# Mutations in a minibinder against a GAF domain-containing protein

Target, a GAF domain-containing protein (possibly a single domain of it): MSKPPVPENEEARLSVLKDYNILDTPPEEAFDIIARLASYICGTPIGLVTLIDRHRQWFKSRVGLDFPETPRDLAFCAYTILQPSLLVIPDTKEDERFMEHPLVANDPKIRFYAGAPLITGEGYPLGTLCVIDSIPRDLHSDQKSALLSLAYLAMIHLDNRRRLAFTTSQAAS

Starting minibinder, 76 residues: SAEAMVRLKEQLVEHVRGQPHLQAGFRNIRDLLKLAIRNGLDTDRLEDAAANIIRGVYPGHPKIQAALEAYERARQ

Co-folded model of the target and the binder:
Amino acid sequence: MSKPPVPENEEARLSVLKDYNILDTPPEEAFDIIARLASYICGTPIGLVTLIDRHRQWFKSRVGLDFPETPRDLAFCAYTILQPSLLVIPDTKEDERFMEHPLVANDPKIRFYAGAPLITGEGYPLGTLCVIDSIPRDLHSDQKSALLSLAYLAMIHLDNRRRLAFTTSQAAS
Amino acid sequence: SAEAMVRLKEQLVEHVRGQPHLQAGFRNIRDLLKLAIRNGLDTDRLEDAAANIIRGVYPGHPKIQAALEAYERARQ
């Protein structure tokens, strides 16, 4: 298994991610609903709102997983943030990037992945909205459109969180 | 526009009434949209996102698809 590449502007991306103050925060209703809707729409047991930090993938919201993060080297979403479009892997055993991946060979034995990148207005990818299954799947165009729309909503909720925090800080100064 | 979205919401409430398996999806969509509106998010792009999400939650439901088509015509 090779390590996922990093984006060209990785240091700038990480600085922007840090500015959102989202990592290691408690669960929040908007992101939990988004993860649940993604899982429901795609019919998958796993739905995640993920943030890709320097060395880890951290879950702002998770459906169907018991752990809060993975190493970045294991993150399928580390590939998703390299592109502006949805990444769909109908069957991981037929994808050269993932066929020997530890999470394909071992629990949770990932066979299906779809991820929509969370991109700031300035073009920095912070993470993904993604869905995962242990069986191969196809997505219908309506499912793909809904995932992209949910990712858009996740990003505007992130933007709003940052804006409200800035406004509160300015008032306190 | 806002009027067309209100009509779509009313039609969804009517079409999911008394059907618990459809109402859970509706409540999640409603709660997400309320949170977006409460936070002052731009409604123009919110309407497009909402319609796509509704279509994904209710694939192949003729009355809901008809309501979505009516919404699309009204907002043009």
């Amino acid at each position: 298994m090779s390590k996922p590449p990093v984006p060209e502007n990785e240091e700038a991306r990480l600085s922007v991610l840090k500015d959102y103050n989202i990592l290691d925060t408690p669960p929040e209703e908007a992101f939990d609903i988004i993860a649940r809707l993604a899982s429901y729409i795609c019919g998958t047991p796993i739905g995640l709102v993920t943030l890709i930090d320097r060395h880890r993938q951290w879950f702002k919201s998770r459906v169907g997983l018991d752990f809060p993060e993975t190493p970045r080297d294991l993150a399928f979403c580390a590939y998703t943030i390299l592109q502006p479009s949805l990444l769909v892997i109908p069957d991981t055993k037929e994808d050269e990037r993932f066929m020997e991946h530890p999470l394909v060979a071992n629990d949770p034995k990932i066979r299906f992945y779809a991820g929509a990148p969370l991109i700031t207005g300035e073009g920095y990818p912070l993470g993904t909205l993604c869905v995962i299954d242990s069986i191969p799947r196809d997505l219908h165009s309506d499912q793909k459109s809904a995932l992209l729309s949910l990712a858009y909503l996740a990003m505007i909720h992130l933007d709003n969180r940052r804006r409200l925090a800035f406004t509160t800080s300015q008032a306190a100064s | 526009s806002a009027e067309a979205m209100v009509r779509l919401k009313e039609q969804l409430v009517e079409h999911v009434r008394g059907q618990p398996h459809l109402q859970a999806g509706f409540r999640n969509i409603r709660d997400l949209l309320k949170l977006a509106i409460r936070n002052g998010l731009d409604t123009d792009r919110l309407e497009d996102a909402a319609a796509n999400i509704i279509r994904g939650v209710y694939p192949g439901h003729p009355k809901i698809q008809a309501a979505l088509e009516a919404y699309e015509r009204a907002r043009q």

The site lay on target helices. From binder helix 2, N28 met target L37, L32 met I33, I34 and L153, and N39 hydrogen-bonded to N160. From binder helix 3, R45, A49, N52 and I53 lined the target stretch from S145 to L153, while V57 reached target Y40 and I41.

All structures and binding effects came from computation rather than experiment. Each trial mutated the incumbent, the best design up to that point.

## 1. L32V and R45Y

Against the incumbent, this variant lost heavily on predicted affinity. The binder adopted a different pose, in which its shortened residue 32 traded target I33, I34 and L153 for L150. Binder R45 had rested against target Y152, whereas Y45 only grazed R36 and L37. Either mutation could have unsettled the original fit, and neither was kept.

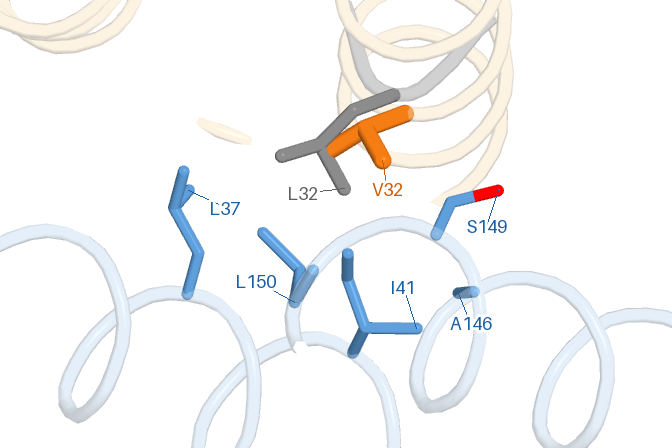
L32V near target L37, I41, A146, S149 and L150, with the old binder overlaid on the new pose (old side chain gray, new orange, target residues blue). Throughout, dashed lines are the polar contacts of just the one model drawn; some don't hold up in repeat predictions, and the text doesn't count them.

## 2. D31N and I53M

Given these mutations, the variant was expected to fall far short of the incumbent in binding. It could not be placed reliably on the target. D31N removed a negative charge near target E29, while I53M replaced a branched side chain seated against target S149, L150 and L153. Flexible methionine may have fitted that patch poorly, although its effect was not isolated.

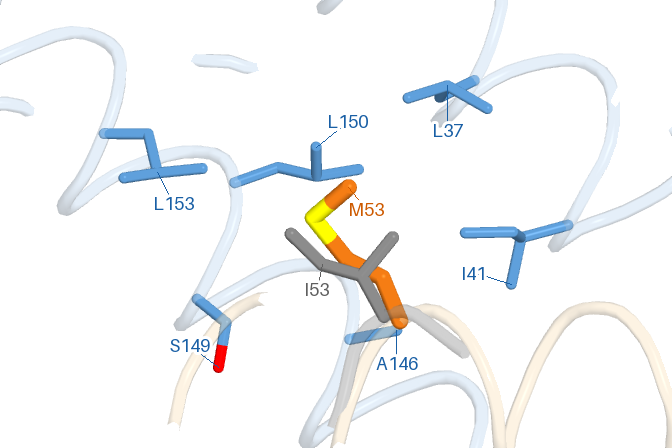
I53M near target L37, I41, A146, S149, L150 and L153, with the variant overlaid on the earlier pose.

## 3. G56A

In the predictions, G56A appeared to boost binding. Binder G56, in helix 3, had only brushed target I41 and A146, whereas alanine settled against I41. The added methyl group probably improved hydrophobic contact and may have steadied the helix. Although binder N52 lost contact with target S145, G56A was carried forward.

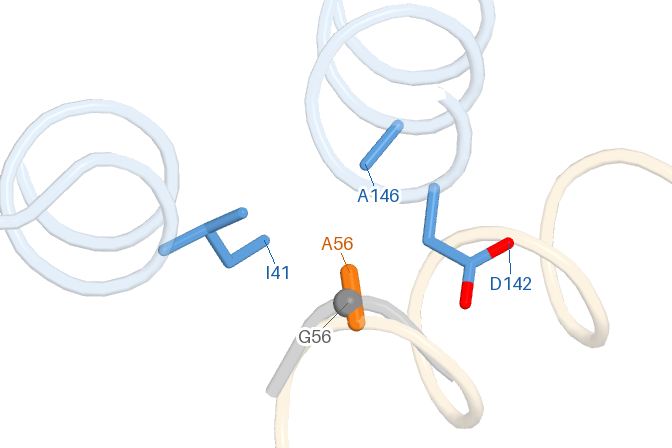
G56A beside target I41, D142 and A146.

## 4. S1G and N28Q

This variant roughly tied with the incumbent on computed affinity. Binder residue 1 had no lasting target contact in either form. In helix 2, N28 had lain against target I33 and L37, and the longer Q28 instead hydrogen-bonded to target R36. Binder N39 gained a hydrogen bond to target R163 but left I156. These exchanges may have cancelled out, and the incumbent stayed.

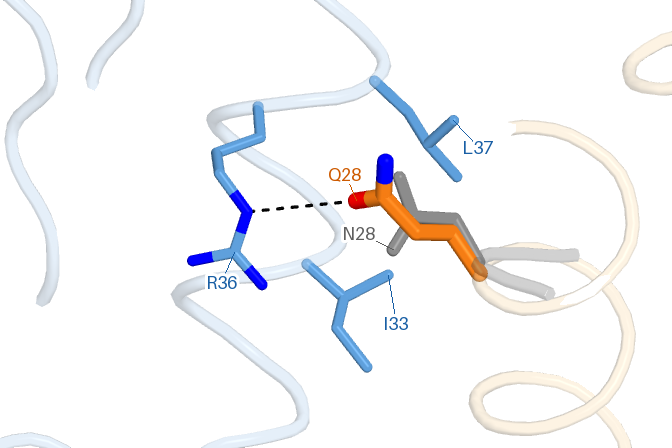
N28Q beside target I33, R36 and L37.

## 5. V57D

With V57D, the design was expected to bind far more weakly than the incumbent. Binder V57, in helix 3, had covered target I41, and the variant had no dependable bound arrangement. Pressing a carboxylate against this nonpolar surface would probably strip it of water without supplying a compensating partner.

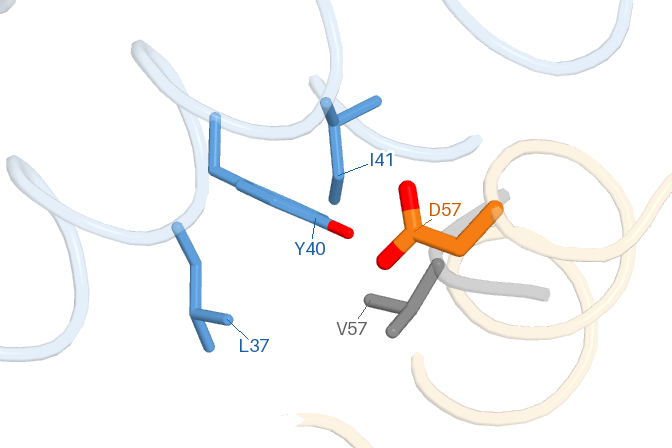
V57D near target L37, Y40 and I41, with the variant overlaid on the earlier pose.

## 6. H21D

As modelled, H21D appeared neutral. Neither histidine nor aspartate at this helix 2 position engaged the target consistently, which may explain why the added charge mattered little. Binder I53 lost contact with target L153, and the mutation was not retained.

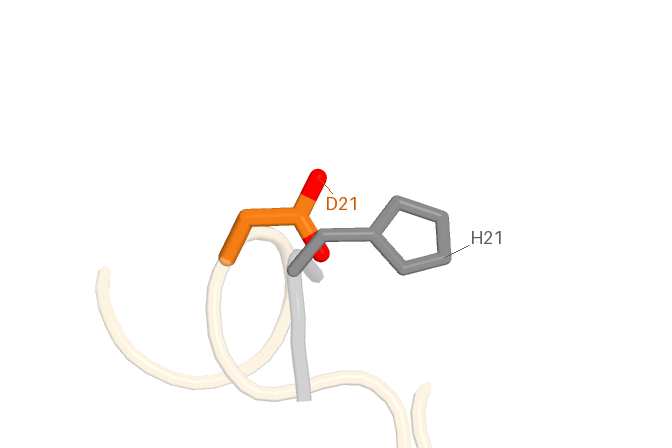
H21D, with no target residue close enough to draw.

## 7. N28Q

The N28Q variant was about level with the incumbent on predicted affinity. As in trial 4, binder residue 28 exchanged contact with target I33 and L37 for a hydrogen bond to R36, apparently an even trade. Binder L32 gained target A30, while binder N39 and I53 lost target I156 and L153, respectively. The incumbent was unchanged.

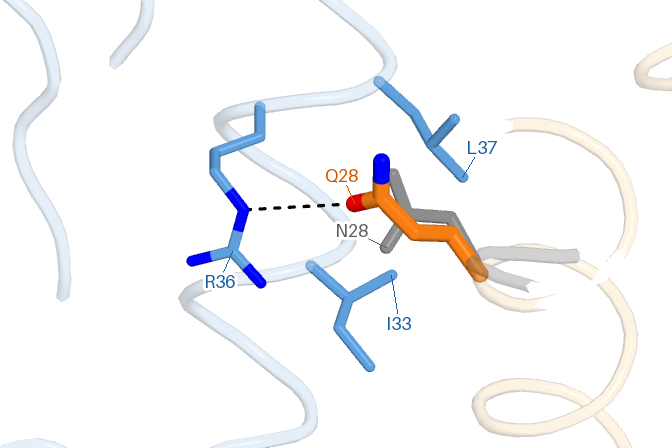
N28Q with target I33, R36 and L37.

## 8. H21D and H61D

Given both aspartates, the variant was expected to roughly equal the incumbent in binding. Binder position 21 and loop position 61 made no persistent target contact before or after, so the new charges presumably stayed in solvent. Binder N39 lost target I156, and neither mutation was adopted.

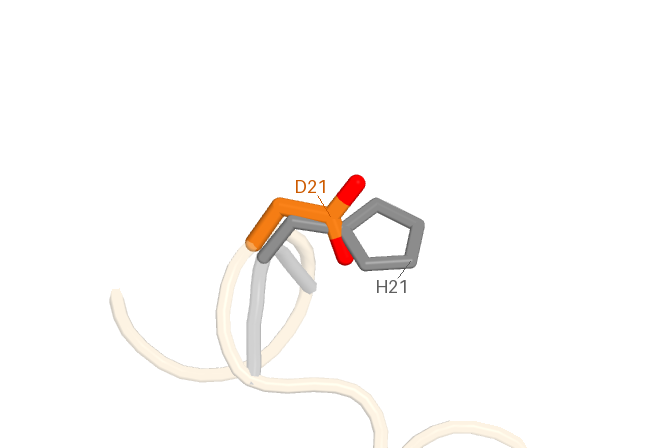
H21D, with no target residue within drawing range.

## 9. K9F and H21D

In the calculations, this pair appeared to strengthen binding. The pose shifted, and binder D21, where histidine had lacked a stable partner, formed a salt bridge with target R36. Binder L22 gained target Y40, and binder A24 gained I33. Binder N28 left target I33 and L37 to hydrogen-bond with H157, and binder D31 no longer sat near the like charge of target E29.

Residue 9, in binder helix 1, did not engage the target as either lysine or phenylalanine. Because H21D alone had been neutral, K9F evidently contributed, perhaps by altering how the binder's helices packed. Both mutations were carried forward.

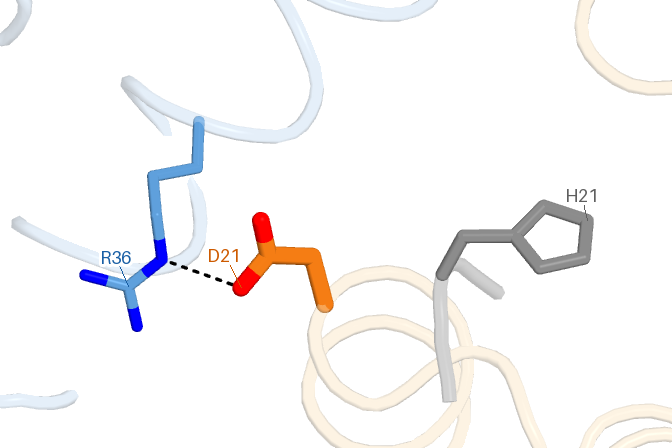
H21D and target R36, with the old binder overlaid on the new pose.

## 10. L32I

Against the incumbent, L32I lost on predicted affinity. Both side chains at this helix 2 position touched target L153, I156 and H157, and binder N28 gained target I33, so the contacts did not explain the loss. Isoleucine branches closer to the backbone and may have suited the helix or the surface less well.

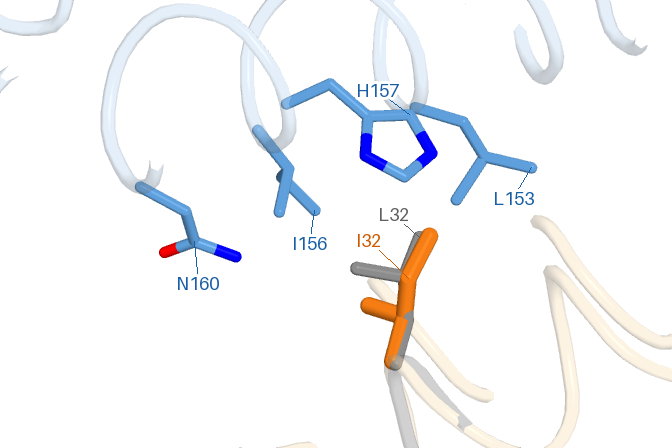
L32I beside target L153, I156, H157 and N160.

## 11. N28I

With N28I, the variant was expected to fall far below the incumbent in binding. Isoleucine contacted target A30, I33 and H157 but could not make asparagine's hydrogen bond to H157. Binder D21 added packing against target R36, while binder L22 and R55 lost target Y40 and D142, respectively. Extra nonpolar contact seemed a poor substitute for the polar interaction in this pose.

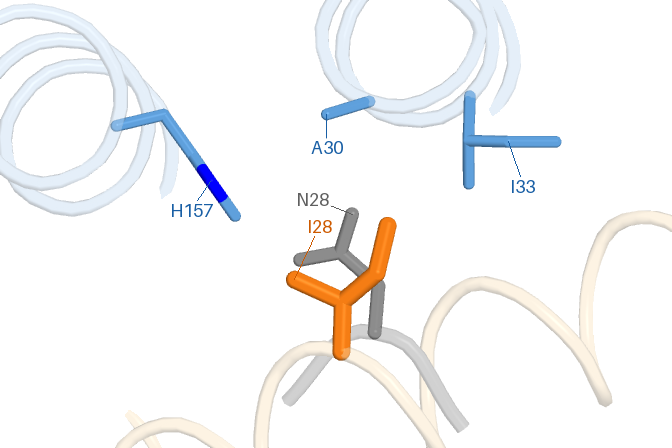
N28I beside target A30, I33 and H157.

## 12. N28Q and L35E

As computed, these mutations appeared to improve binding. Binder Q28 preserved the contact and hydrogen bond with target H157 and also hydrogen-bonded to the backbone of target A30. Further along helix 2, L35 had skimmed target N160, whereas E35 had no regular partner. Binder D21 added packing against target R36, and binder L32 lost target I156.

Glutamine's reach, neutral earlier, may have suited the shifted pose, and glutamate may have suited an exposed position. Their contributions were not separated, and both were carried forward.

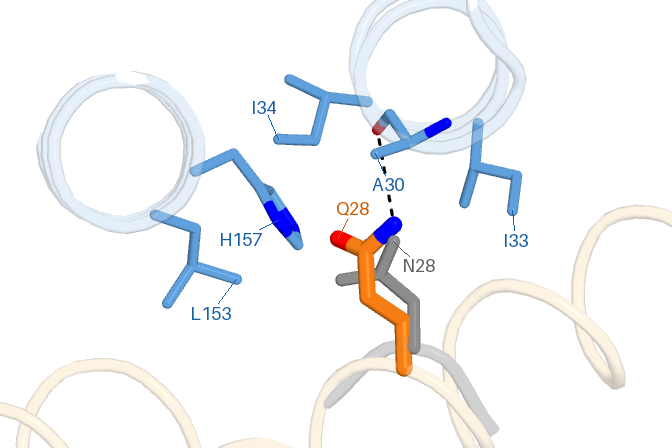
N28Q among target A30, I33, I34, L153 and H157.

## 13. V13I and D44S

This variant essentially tied with the incumbent on modelled affinity. Binder positions 13, in helix 1, and 44, in helix 3, had no sustained target contact in either version. The added bulk and lost charge probably fell outside the interface, and neither mutation was kept.

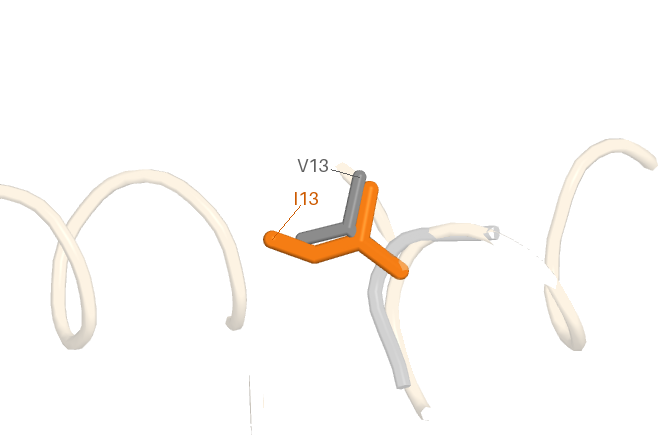
V13I, with no target residue near enough to show.

## 14. S1G and K63E

Given this pair, the variant was expected to bind about as well as the incumbent. Neither the binder's N-terminal residue nor position 63, where a helix 4 charge was reversed, engaged the target before or after. Binder I53 and R55 lost target L153 and D142, respectively, at no evident cost. The incumbent stood.

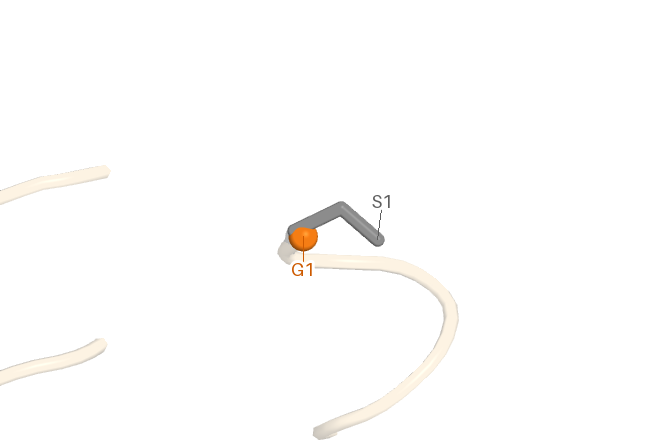
S1G, with no target residue close enough to include.

## 15. A49Q and I53E

In the predictions, these mutations appeared to compromise binding severely. Binder A49 had fitted against target S149 and Y152, and binder I53 against S149, L150 and L153. With both replaced, no reliable pose emerged. Glutamine may have crowded a tight space, or glutamate may have brought charge against the target leucines.

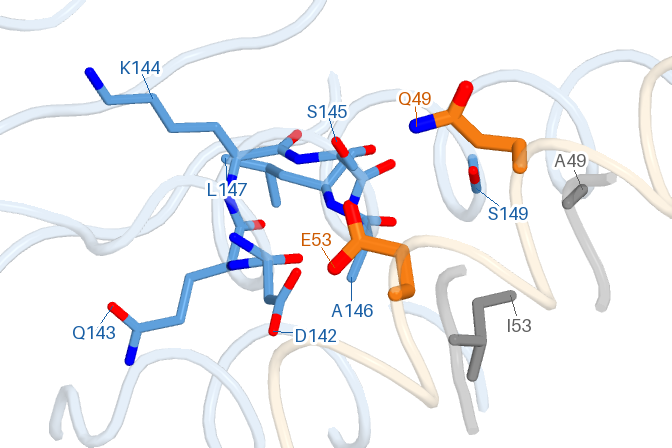
I53E and A49Q near target D142 through L147 and S149, with the variant overlaid on the earlier pose.

## 16. D21H and Q28N

This double reversion roughly tied with the incumbent on predicted affinity. Binder H21 still touched target R36, without the salt bridge. Binder N28 lost the bond to the target A30 backbone but touched I33 and kept the hydrogen bond to H157. The lost interactions thus seemed dispensable, suggesting that K9F and L35E had mattered more than their contacts implied. The incumbent was retained.

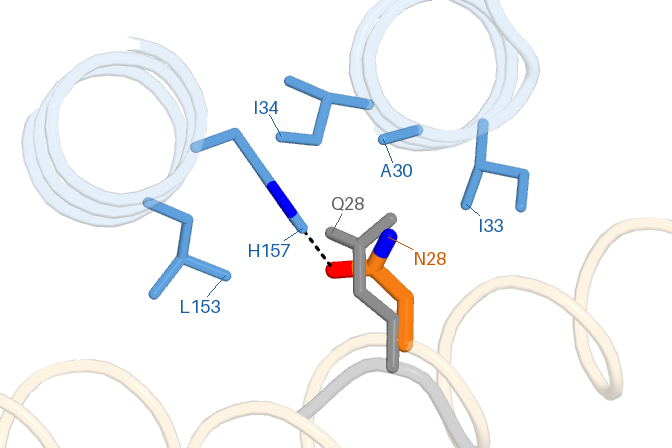
Q28N among target A30, I33, I34, L153 and H157.

## The resulting design and the target's preferences

The best design came from trial 12 and carried K9F, H21D, N28Q, L35E and G56A. It was predicted to bind far better than the starting design, with a confidently modelled interface.

Final sequence: SAEAMVRLFEQLVEHVRGQPDLQAGFRQIRDLLKEAIRNGLDTDRLEDAAANIIRAVYPGHPKIQAALEAYERARQ

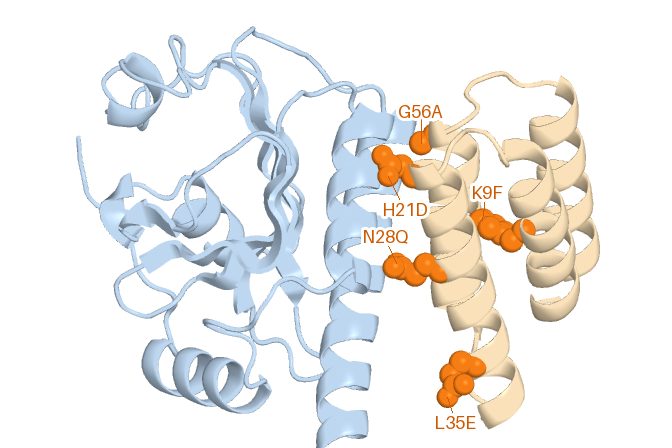
The whole final complex, with the target pale blue, the binder pale orange and side chains that differ from the start as orange spheres.

The predictions favored a largely nonpolar face on binder helix 3: small A49 against target S149 and Y152, I53 against L150 and L153, and A56 and V57 over I41. Alanine outperformed glycine at position 56. Binder N52, never varied, added a hydrogen bond to target S149.

On binder helix 2, they favored leucine at 32 and an amide at 28, either asparagine or glutamine, able to hydrogen-bond with target H157. Binder position 21 accepted aspartate or histidine beside target R36. Binder F9 and E35 accompanied gains without directly engaging the target.

The predictions argued against aspartate at binder position 57 and isoleucine at 28 or 32. Replacing binder I53 also looked risky, as did L32V, R45Y and A49Q, although each was tested only alongside another mutation.